Scientist: A lysine juts from a helix of this target, surrounded by leucines and glutamates. The protein is a DUF3168 domain-containing protein from an Oscillospiraceae bacterium, and the binder is a nanobody, numbered sequentially along its chain.

Target: MTVLELKALLLECCQNVYHKEAYKQDSEYIVWSESGTYPLFHADNVRAEEAQVIAVDLLTKEEFSEIPALIKQKFAENEIVYRGPDIIYHQEIDYTQYAYTLELI

Starting nanobody: QVQLQESGGGLVQAGGSLRLSCVASGRDIDTDLMVWFRQAPGKERKFVAAIALFRISYAESVKGRFTISRDNAKNTVHLQMNSLKPEDTAVYYCHSEGEEDYRDYWGKGTQVTVSS

The predicted pose of the binder on its target:
């Protein structure tokens, strides 16, 4: 799955999806960014592929956002390898962050 | 330099069909994320459908009625809209995002009006 295919998938969960930074302040939005790569190994311990690490962050002002449940469903349906969400409240801007770390091959 | 031009909008009765086209110039769209959004008067713009390489995505409200497709030979994306309802009335916008720089490009929109 490419990052543009990932963006298409994220649009099923949220109307507002941005790369690296949001340029419009919405009540709910998703930001994704590249975090790096690392090798994957074959059975014979030879490097054959790289995993691309993608940070996906939902920022929401909604106390009971339905988007995290949609993200979980869509990631499971598409066999996305991920960790999270780590949930962080940002008092200064009054957003709750749901932070996911994805591995794309 | 990238320009998107939508066409195919119009007035149609409920239950009818329309086919929208988005023709791109200034870049090949064969690997782009191409998205249709729509905006009803006084409402926020909403996702309708997207195509990116091998992935096609739809908003739940249009799934089964709308079909997005890409014609790379004509550098065009289509939205086939069947079983139209009055709630589908909106300006439909084509949006593209390229693989390299992720810059947003937007068309000017085409009006779709569905009467009961």
């Amino acid at each position: 799955m490419t990052v543009l295919e990932l963006k298409a998938l994220l649009l099923e969960c949220c109307q507002n999806v941005y790369h690296k930074e949001a340029y419009k302040q919405d009540s709910e939005y998703i930001v994704w960014s590249e975090s790096g790569t690392y090798p994957l190994f074959h059975a014979d311990n030879v490097r054959a592929e790289e995993a691309q690490v993608i940070a996906v962050d939902l920022l929401t002002k909604e106390e009971f956002s339905e988007i995290p449940a949609l993200i979980k469903q869509k990631f499971a349906e598409n066999e996305i390898v991920y960790r999270g969400p780590d949930i962080i409240y940002h008092q200064e801007i009054d957003y709750t962050q749901y932070a996911y770390t994805l591995e794309l091959i | 330099q990238v320009q998107l031009q939508e066409s195919g909008g119009g007035l149609v009765q409920a239950g009818g069909s329309l086919r929208l086209s988005c023709v791109a110039s200034g870049r090949d769209i064969d690997t782009d994320l191409m998205v249709w959004f729509r905006q009803a008067p006084g409402k926020e713009r909403k996702f309708v459908a997207a195509i990116a390489l091998f992935r096609i995505s739809y908003a739940e409200s249009v799934k089964g009625r709308f079909t997005i497709s890409r014609d790379n030979a004509k550098n065009t994306v289509h939205l086939q809209m069947n079983s139209l309802k009055p709630e589908d009335t909106a300006v439909y916008y084509c949006h593209s995002e390229g693989e390299e720089d992720y810059r947003d490009y937007w068309g000017k929109g085409t009006q779709v009006t569905v009467s009961s």

Colleague: The structures and outcomes are all predictions, with no measured affinity behind them. Each mutant is built on the best design so far, the reference, and compared with it.

Scientist: What about Leu53 to Asn with Arg55 to Asp in CDR2? Leu53 grazes target Thr2 and Glu5, while Arg55 lies along target Glu5, Ala8 and Leu9 and forms a salt bridge with Glu12.

Colleague: The mutant ranks far worse, with no reliable pose. Aspartate between the target's glutamates may be repelled, though Asn53 could contribute.

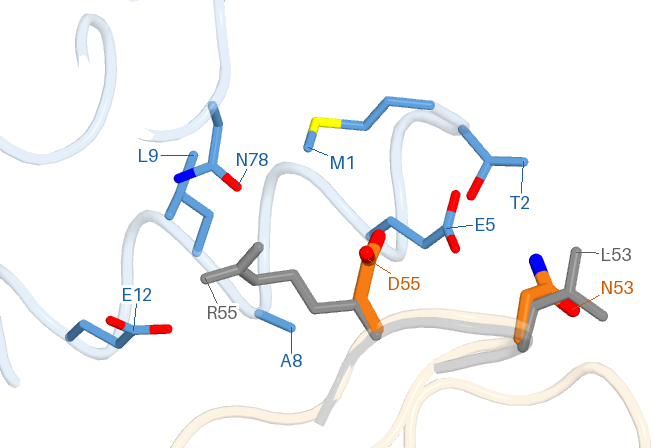
Arg55 to Asp and Leu53 to Asn, overlaid on the reference pose near target Glu5 and Glu12, with old side chains gray, new ones orange and target residues blue. Each close-up shows one of several predicted models, with close polar atoms joined by dashes; the text goes by what most predictions agree on, which may be fewer bonds.

Scientist: And Thr31 to Ser, Leu33 to Phe, Val35 to Ile and Phe54 to Lys? Thr31 brushes target Leu4, Leu33 meets target Leu4, Lys7 and Ala8, Val35 touches target Leu11, and Phe54's backbone hydrogen-bonds to target Glu5.

Colleague: Predicted affinity is much lower. Phe33 reaches target Leu11, but Ile35 loses it. The larger CDR1 side chains may crowd a snug fit.

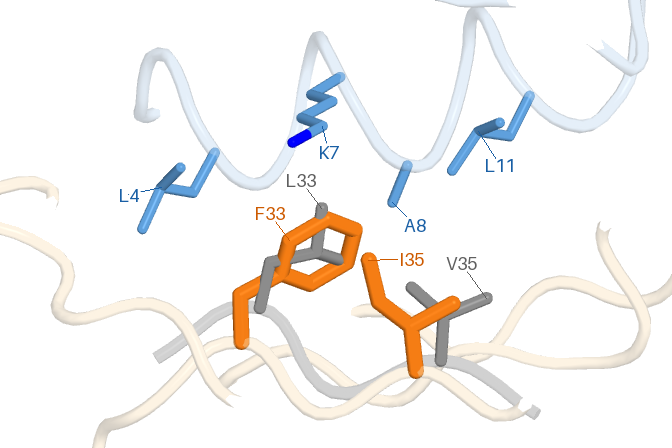
Leu33 to Phe and Val35 to Ile beside target Leu4, Lys7, Ala8 and Leu11.

Scientist: Suppose Phe54 to Lys comes with Glu97 to Gln? In CDR3, Glu97 touches target Leu4 and pairs with Lys7.

Colleague: That ranks better and becomes the reference. Gln97 hydrogen-bonds to target Lys7, and Lys54 keeps the backbone bond. Added positive charge near target Glu5 may help, but the edits aren't separated.

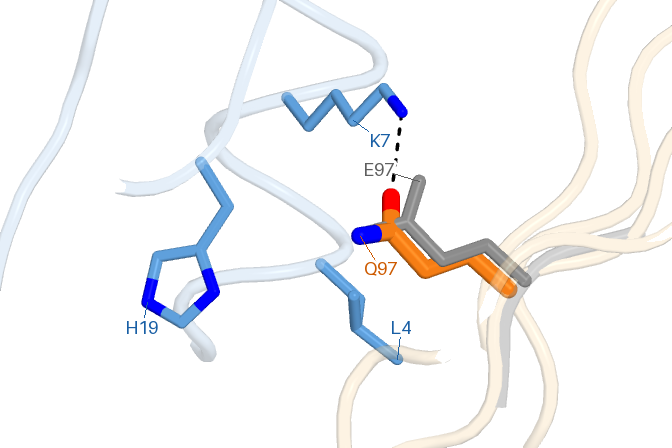
Glu97 to Gln near target Leu4, Lys7 and His19.

Scientist: How about Arg55 to His, at the salt bridge to target Glu12, and Gly98 to Glu, just brushing target Leu4?

Colleague: The ranking hardly moves, so the reference stays. His55 keeps the nonpolar contacts without the bridge. Binder Lys63 now pairs with target Glu12, perhaps compensating.

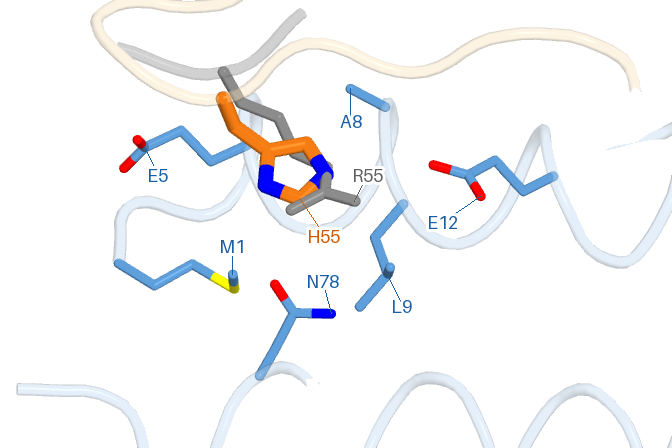
Arg55 to His beside target Glu5, Ala8, Leu9 and Glu12.

Scientist: Take Leu33 to Gln, Lys54 to Asn, Arg55 to Tyr and Tyr102 to Asn. The first three face the helix, and Tyr102 nestles against target Val3, Leu4, His19 and Trp32.

Colleague: The calculation strongly disfavors this mutant and finds no dependable placement. Polar amides at binder positions 33 and 102 probably cover the hydrophobic surface poorly.

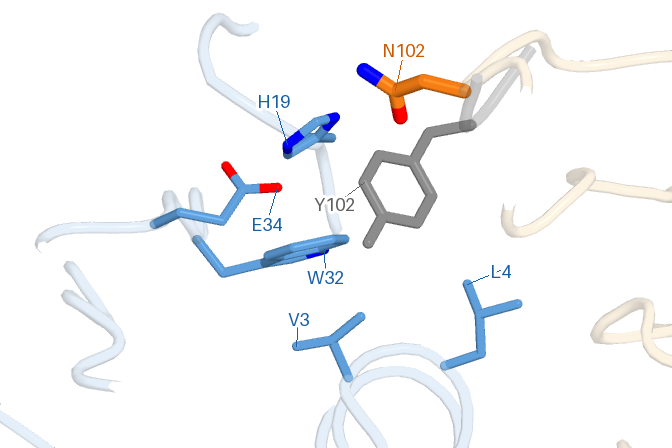
Tyr102 to Asn, overlaid on the reference pose near target Val3, Leu4, His19 and Trp32.

Scientist: What of Arg55 to Val, Ser57 to Thr, Glu99 to Ser and Asp104 to Glu? Besides Arg55's contacts, Ser57 hydrogen-bonds to target Glu12 and the Ala8 backbone, Glu99 touches target Leu4, and Asp104 has no steady partner.

Colleague: The modelled interaction gets stronger, and all these edits carry forward. Val55 rests against target Glu5 and Leu9. Thr57 keeps the Ala8 bond and adds contact with Leu9, while Ser99 only skims Leu4. Glu104 forms a salt bridge with target Lys7, plausibly through its longer reach. Binder Tyr58 and Lys63 engage target Glu12. No single edit can take the credit.

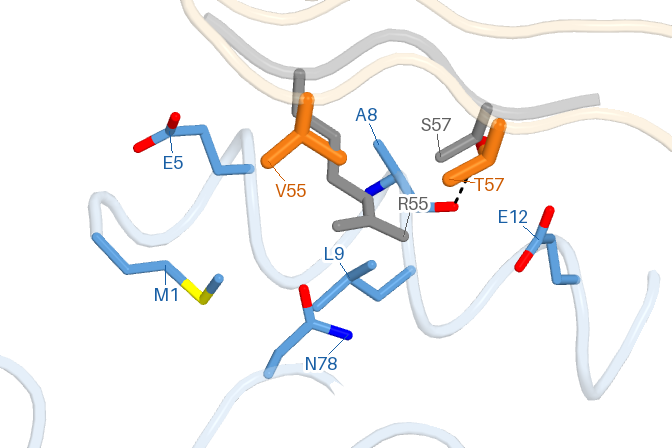
Arg55 to Val and Ser57 to Thr along target Glu5, Ala8, Leu9 and Glu12.

Scientist: And Leu53 to Ile with Ser99 to Val? Leu53 now leans on target Glu5, and Ser99 skims target Leu4.

Colleague: Predicted affinity is lower. Val99 gains contact with target Leu4, but Ile53 eases off Glu5, and binder Leu33 and Ala52 lose helix contacts. The branched side chains may shift the fit.

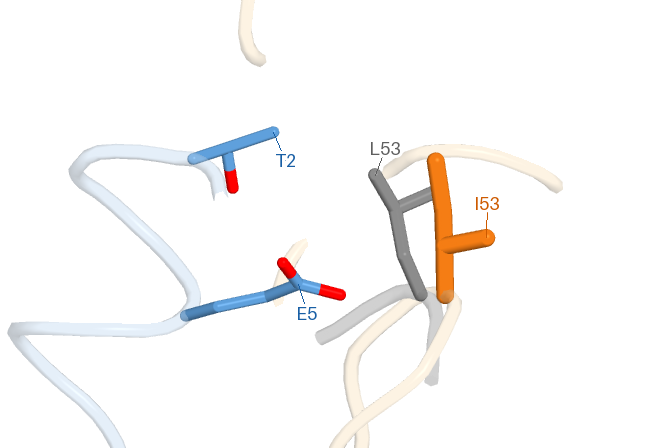
Leu53 to Ile beside target Thr2 and Glu5.

Scientist: Ala52 touches target Leu4 and Glu5. What does Ala52 to Ile do alongside Ser99 to Ile?

Colleague: It is expected to reduce affinity. Both isoleucines touch target Leu4, yet binder Leu33 and Ala50 lose target Ala8, and Tyr102 loses target Trp32. Extra bulk may prop the surfaces apart.

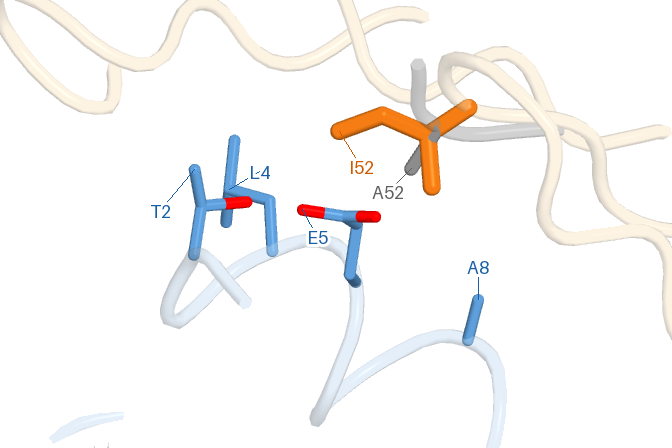
Ala52 to Ile near target Leu4, Glu5 and Ala8.

Scientist: Consider Lys54 to His and Thr57 to Leu, at the hydrogen bonds to target Glu5 and Ala8, respectively.

Colleague: The modelled interaction gets much weaker. His54 adds a bond to target Glu5, but Leu57 loses the Ala8 bond and the Leu9 contact. The missing hydroxyl is a likely cause.

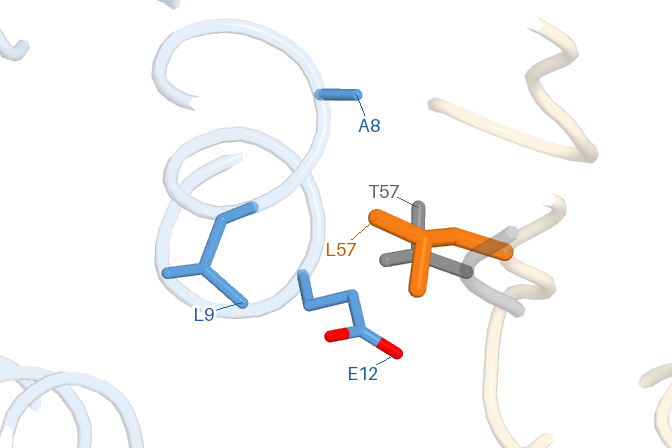
Thr57 to Leu beside target Ala8, Leu9 and Glu12.

Scientist: How do Thr31 to Val and Ala50 to Trp fare? Thr31 grazes target Leu4, and Ala50 sits against target Ala8.

Colleague: They rank far worse, and the pose is uncertain. Where alanine meets alanine, there is probably no room for tryptophan.

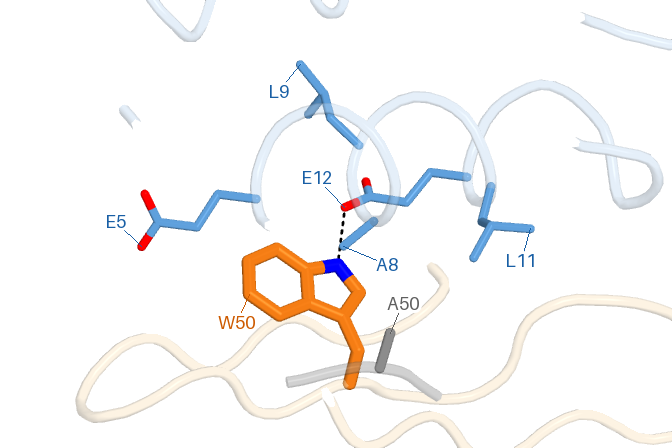
Ala50 to Trp near target Ala8, Leu11 and Glu12.

Scientist: What about Asp28 to Thr, Asp30 to Arg, Gly98 to Ser and Asp101 to Asn? The aspartates lack steady target contacts, and Gly98 brushes target Leu4.

Colleague: Predicted affinity is about unchanged, and the edits aren't kept. The new residues remain peripheral, which may explain why their charge matters little.

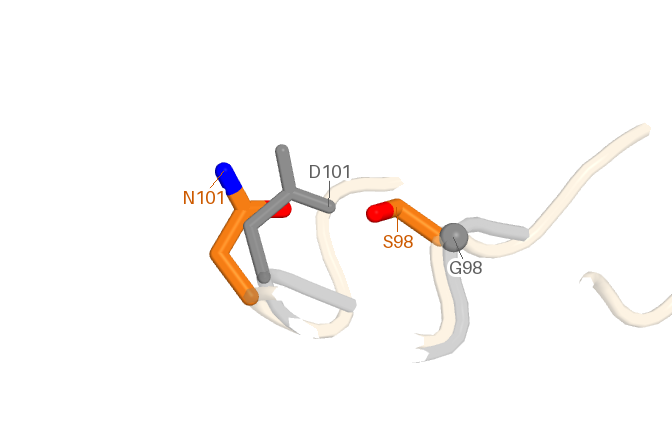
Gly98 to Ser and Asp101 to Asn, with no target residue near enough to draw.

Scientist: Then Leu33 to Thr with Gly98 to Gln? Leu33 spans target Leu4, Lys7 and Ala8, with Gly98 at the edge.

Colleague: These are heavily disfavored, with no trustworthy pose. Binder position 98 tolerates other side chains, so losing leucine's nonpolar reach is the likelier cause.

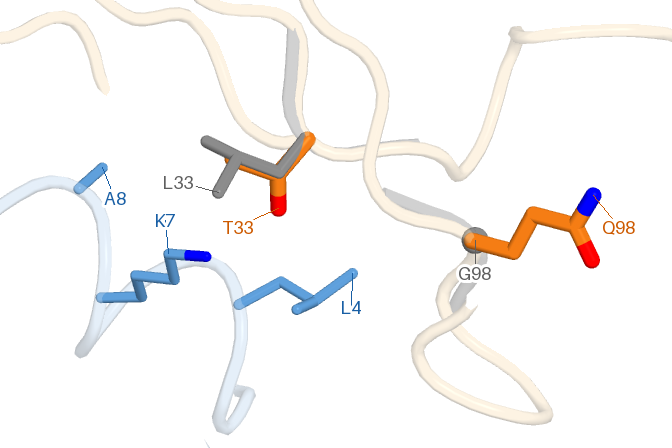
Leu33 to Thr and Gly98 to Gln, overlaid on the reference pose near target Leu4, Lys7 and Ala8.

Scientist: And Lys54 to His, Val55 to Arg, His95 to Tyr and Tyr102 to Met? The first pair meet target Glu5, His95 grazes target Lys7, and Tyr102 covers the patch around target Trp32.

Colleague: It ranks about level, leaving the reference in place. Met102 retains target Leu4, His19 and Trp32, and Tyr95 bonds to target Lys7. Gains may offset losses, such as binder Tyr58's bond to target Glu12. His54 is tolerated here, casting further suspicion on the earlier Leu57.

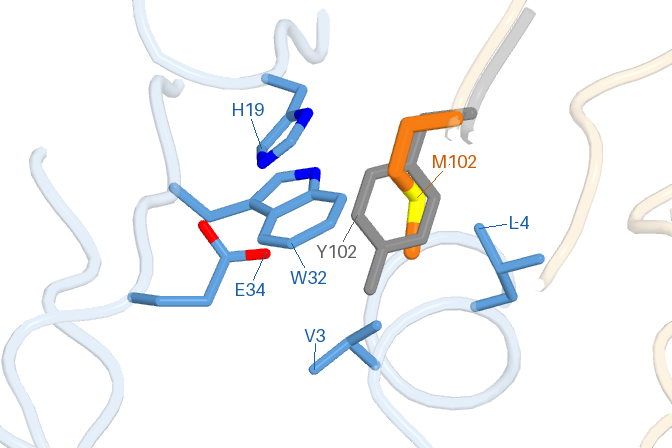
Tyr102 to Met beside target Val3, Leu4, His19 and Trp32.

Scientist: What happens with Gln97 to Asp and Gly98 to Asp? Both border target Leu4, and Gln97 hydrogen-bonds to target Lys7.

Colleague: The calculation favors this pair, making it the reference. Asp97 lies against target Lys7 and forms a salt bridge, while Asp98 stays peripheral. Charge alone seems insufficient as an explanation, since the original Glu97 also made that bridge. The shorter side chain may fit better.

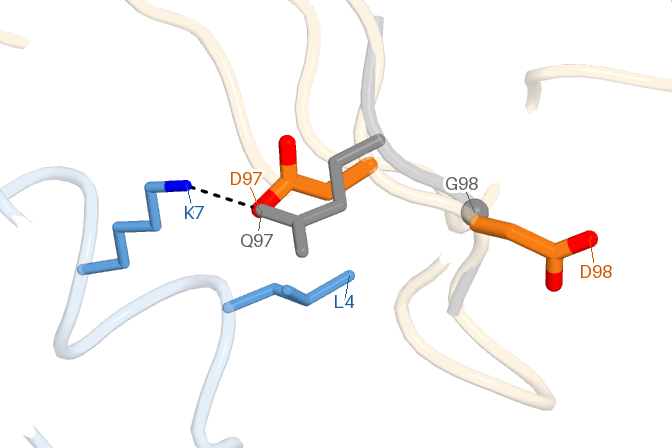
Gln97 to Asp and Gly98 to Asp near target Leu4 and Lys7.

Scientist: Binder Asp32 and Ser99 only skim target Leu4. How about Asp32 to Ala and Ser99 to Thr?

Colleague: That ranks worse. Thr99 grazes target Trp32, but binder Asp97 and Tyr102 lose target Leu4, and Glu104 loses its salt bridge. CDR3 may be displaced.

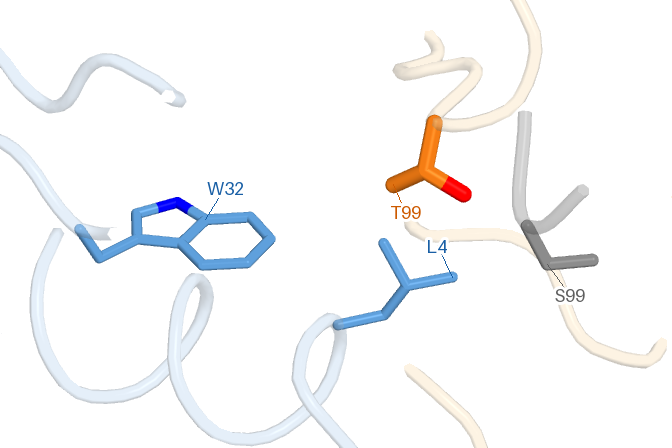
Ser99 to Thr near target Leu4 and Trp32, with the reference overlaid on the mutant's pose.

Scientist: And Thr57 to Asn with Tyr58 to Asn? Thr57 bonds to the target's Ala8 backbone, and Tyr58's backbone to target Glu12.

Colleague: Predicted affinity drops sharply. Asn57 bonds to target Glu12, but both original bonds disappear, and binder Leu33, Ala50 and Ala52 lose helix contacts. Asparagine apparently cannot reproduce the small hydroxyl's geometry.

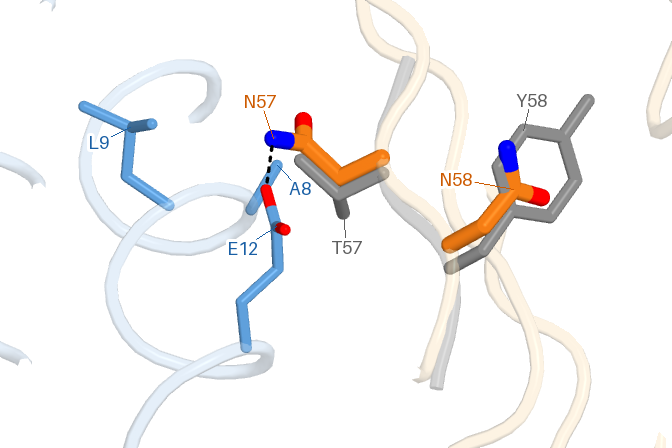
Thr57 to Asn and Tyr58 to Asn beside target Ala8, Leu9 and Glu12.

Scientist: What of Val35 to Leu and Ser99 to Gly, facing target Leu11 and Leu4, respectively?

Colleague: They are expected to reduce affinity greatly. Though larger, Leu35 scarcely reaches target Leu11, and binder Leu33 loses target Ala8. Poor shape matching or a looser CDR3 could be responsible.

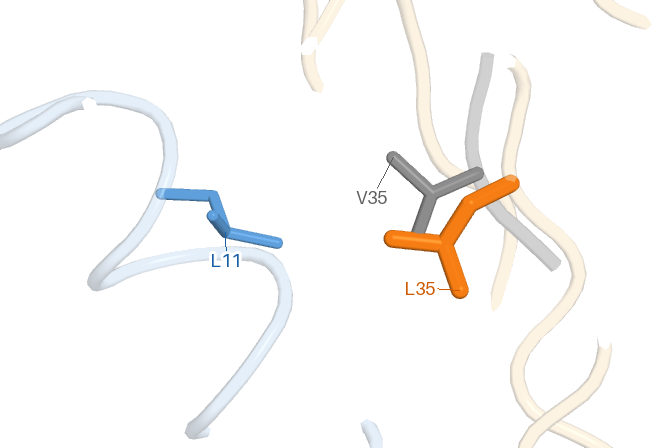
Val35 to Leu beside target Leu11.

Scientist: Which design comes out best?

Colleague: The one carrying Phe54 to Lys, Arg55 to Val, Ser57 to Thr, Glu97 to Asp, Gly98 to Asp, Glu99 to Ser and Asp104 to Glu. It ranks far better than the start, with a confidently predicted interface.

Final nanobody: QVQLQESGGGLVQAGGSLRLSCVASGRDIDTDLMVWFRQAPGKERKFVAAIALKVITYAESVKGRFTISRDNAKNTVHLQMNSLKPEDTAVYYCHSDDSEDYREYWGKGTQVTVSS

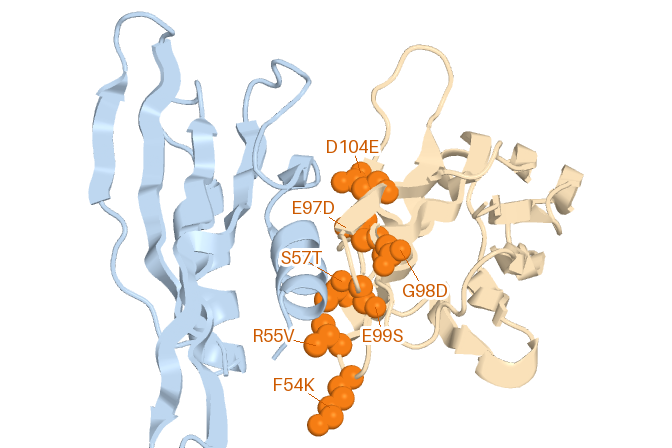
The final complex, with the target pale blue, the binder pale orange and changed side chains as orange spheres.

Scientist: So what does this target want from a binder?

Colleague: The predictions favor a close fit along the target helix from Leu4 to Glu12. On the binder, that means nonpolar Leu33 and Val35, small Ala50 and Ala52, and a compact hydroxyl like Thr57 for the target's Ala8 backbone. Binder position 102 suits a large hydrophobic side chain against target Trp32, and Asp97 and Glu104 complement target Lys7. Framework Phe47 covers target Leu11, while Lys63 pairs with target Glu12.

Because the edits come in groups, individual preferences remain inferences. Still, the predictions argue against extra bulk at binder positions 35, 50 and 52, polar replacements for Leu33, aspartate at 55, and swaps at Ser99 or Thr57 that cost their neighbors contact with the target.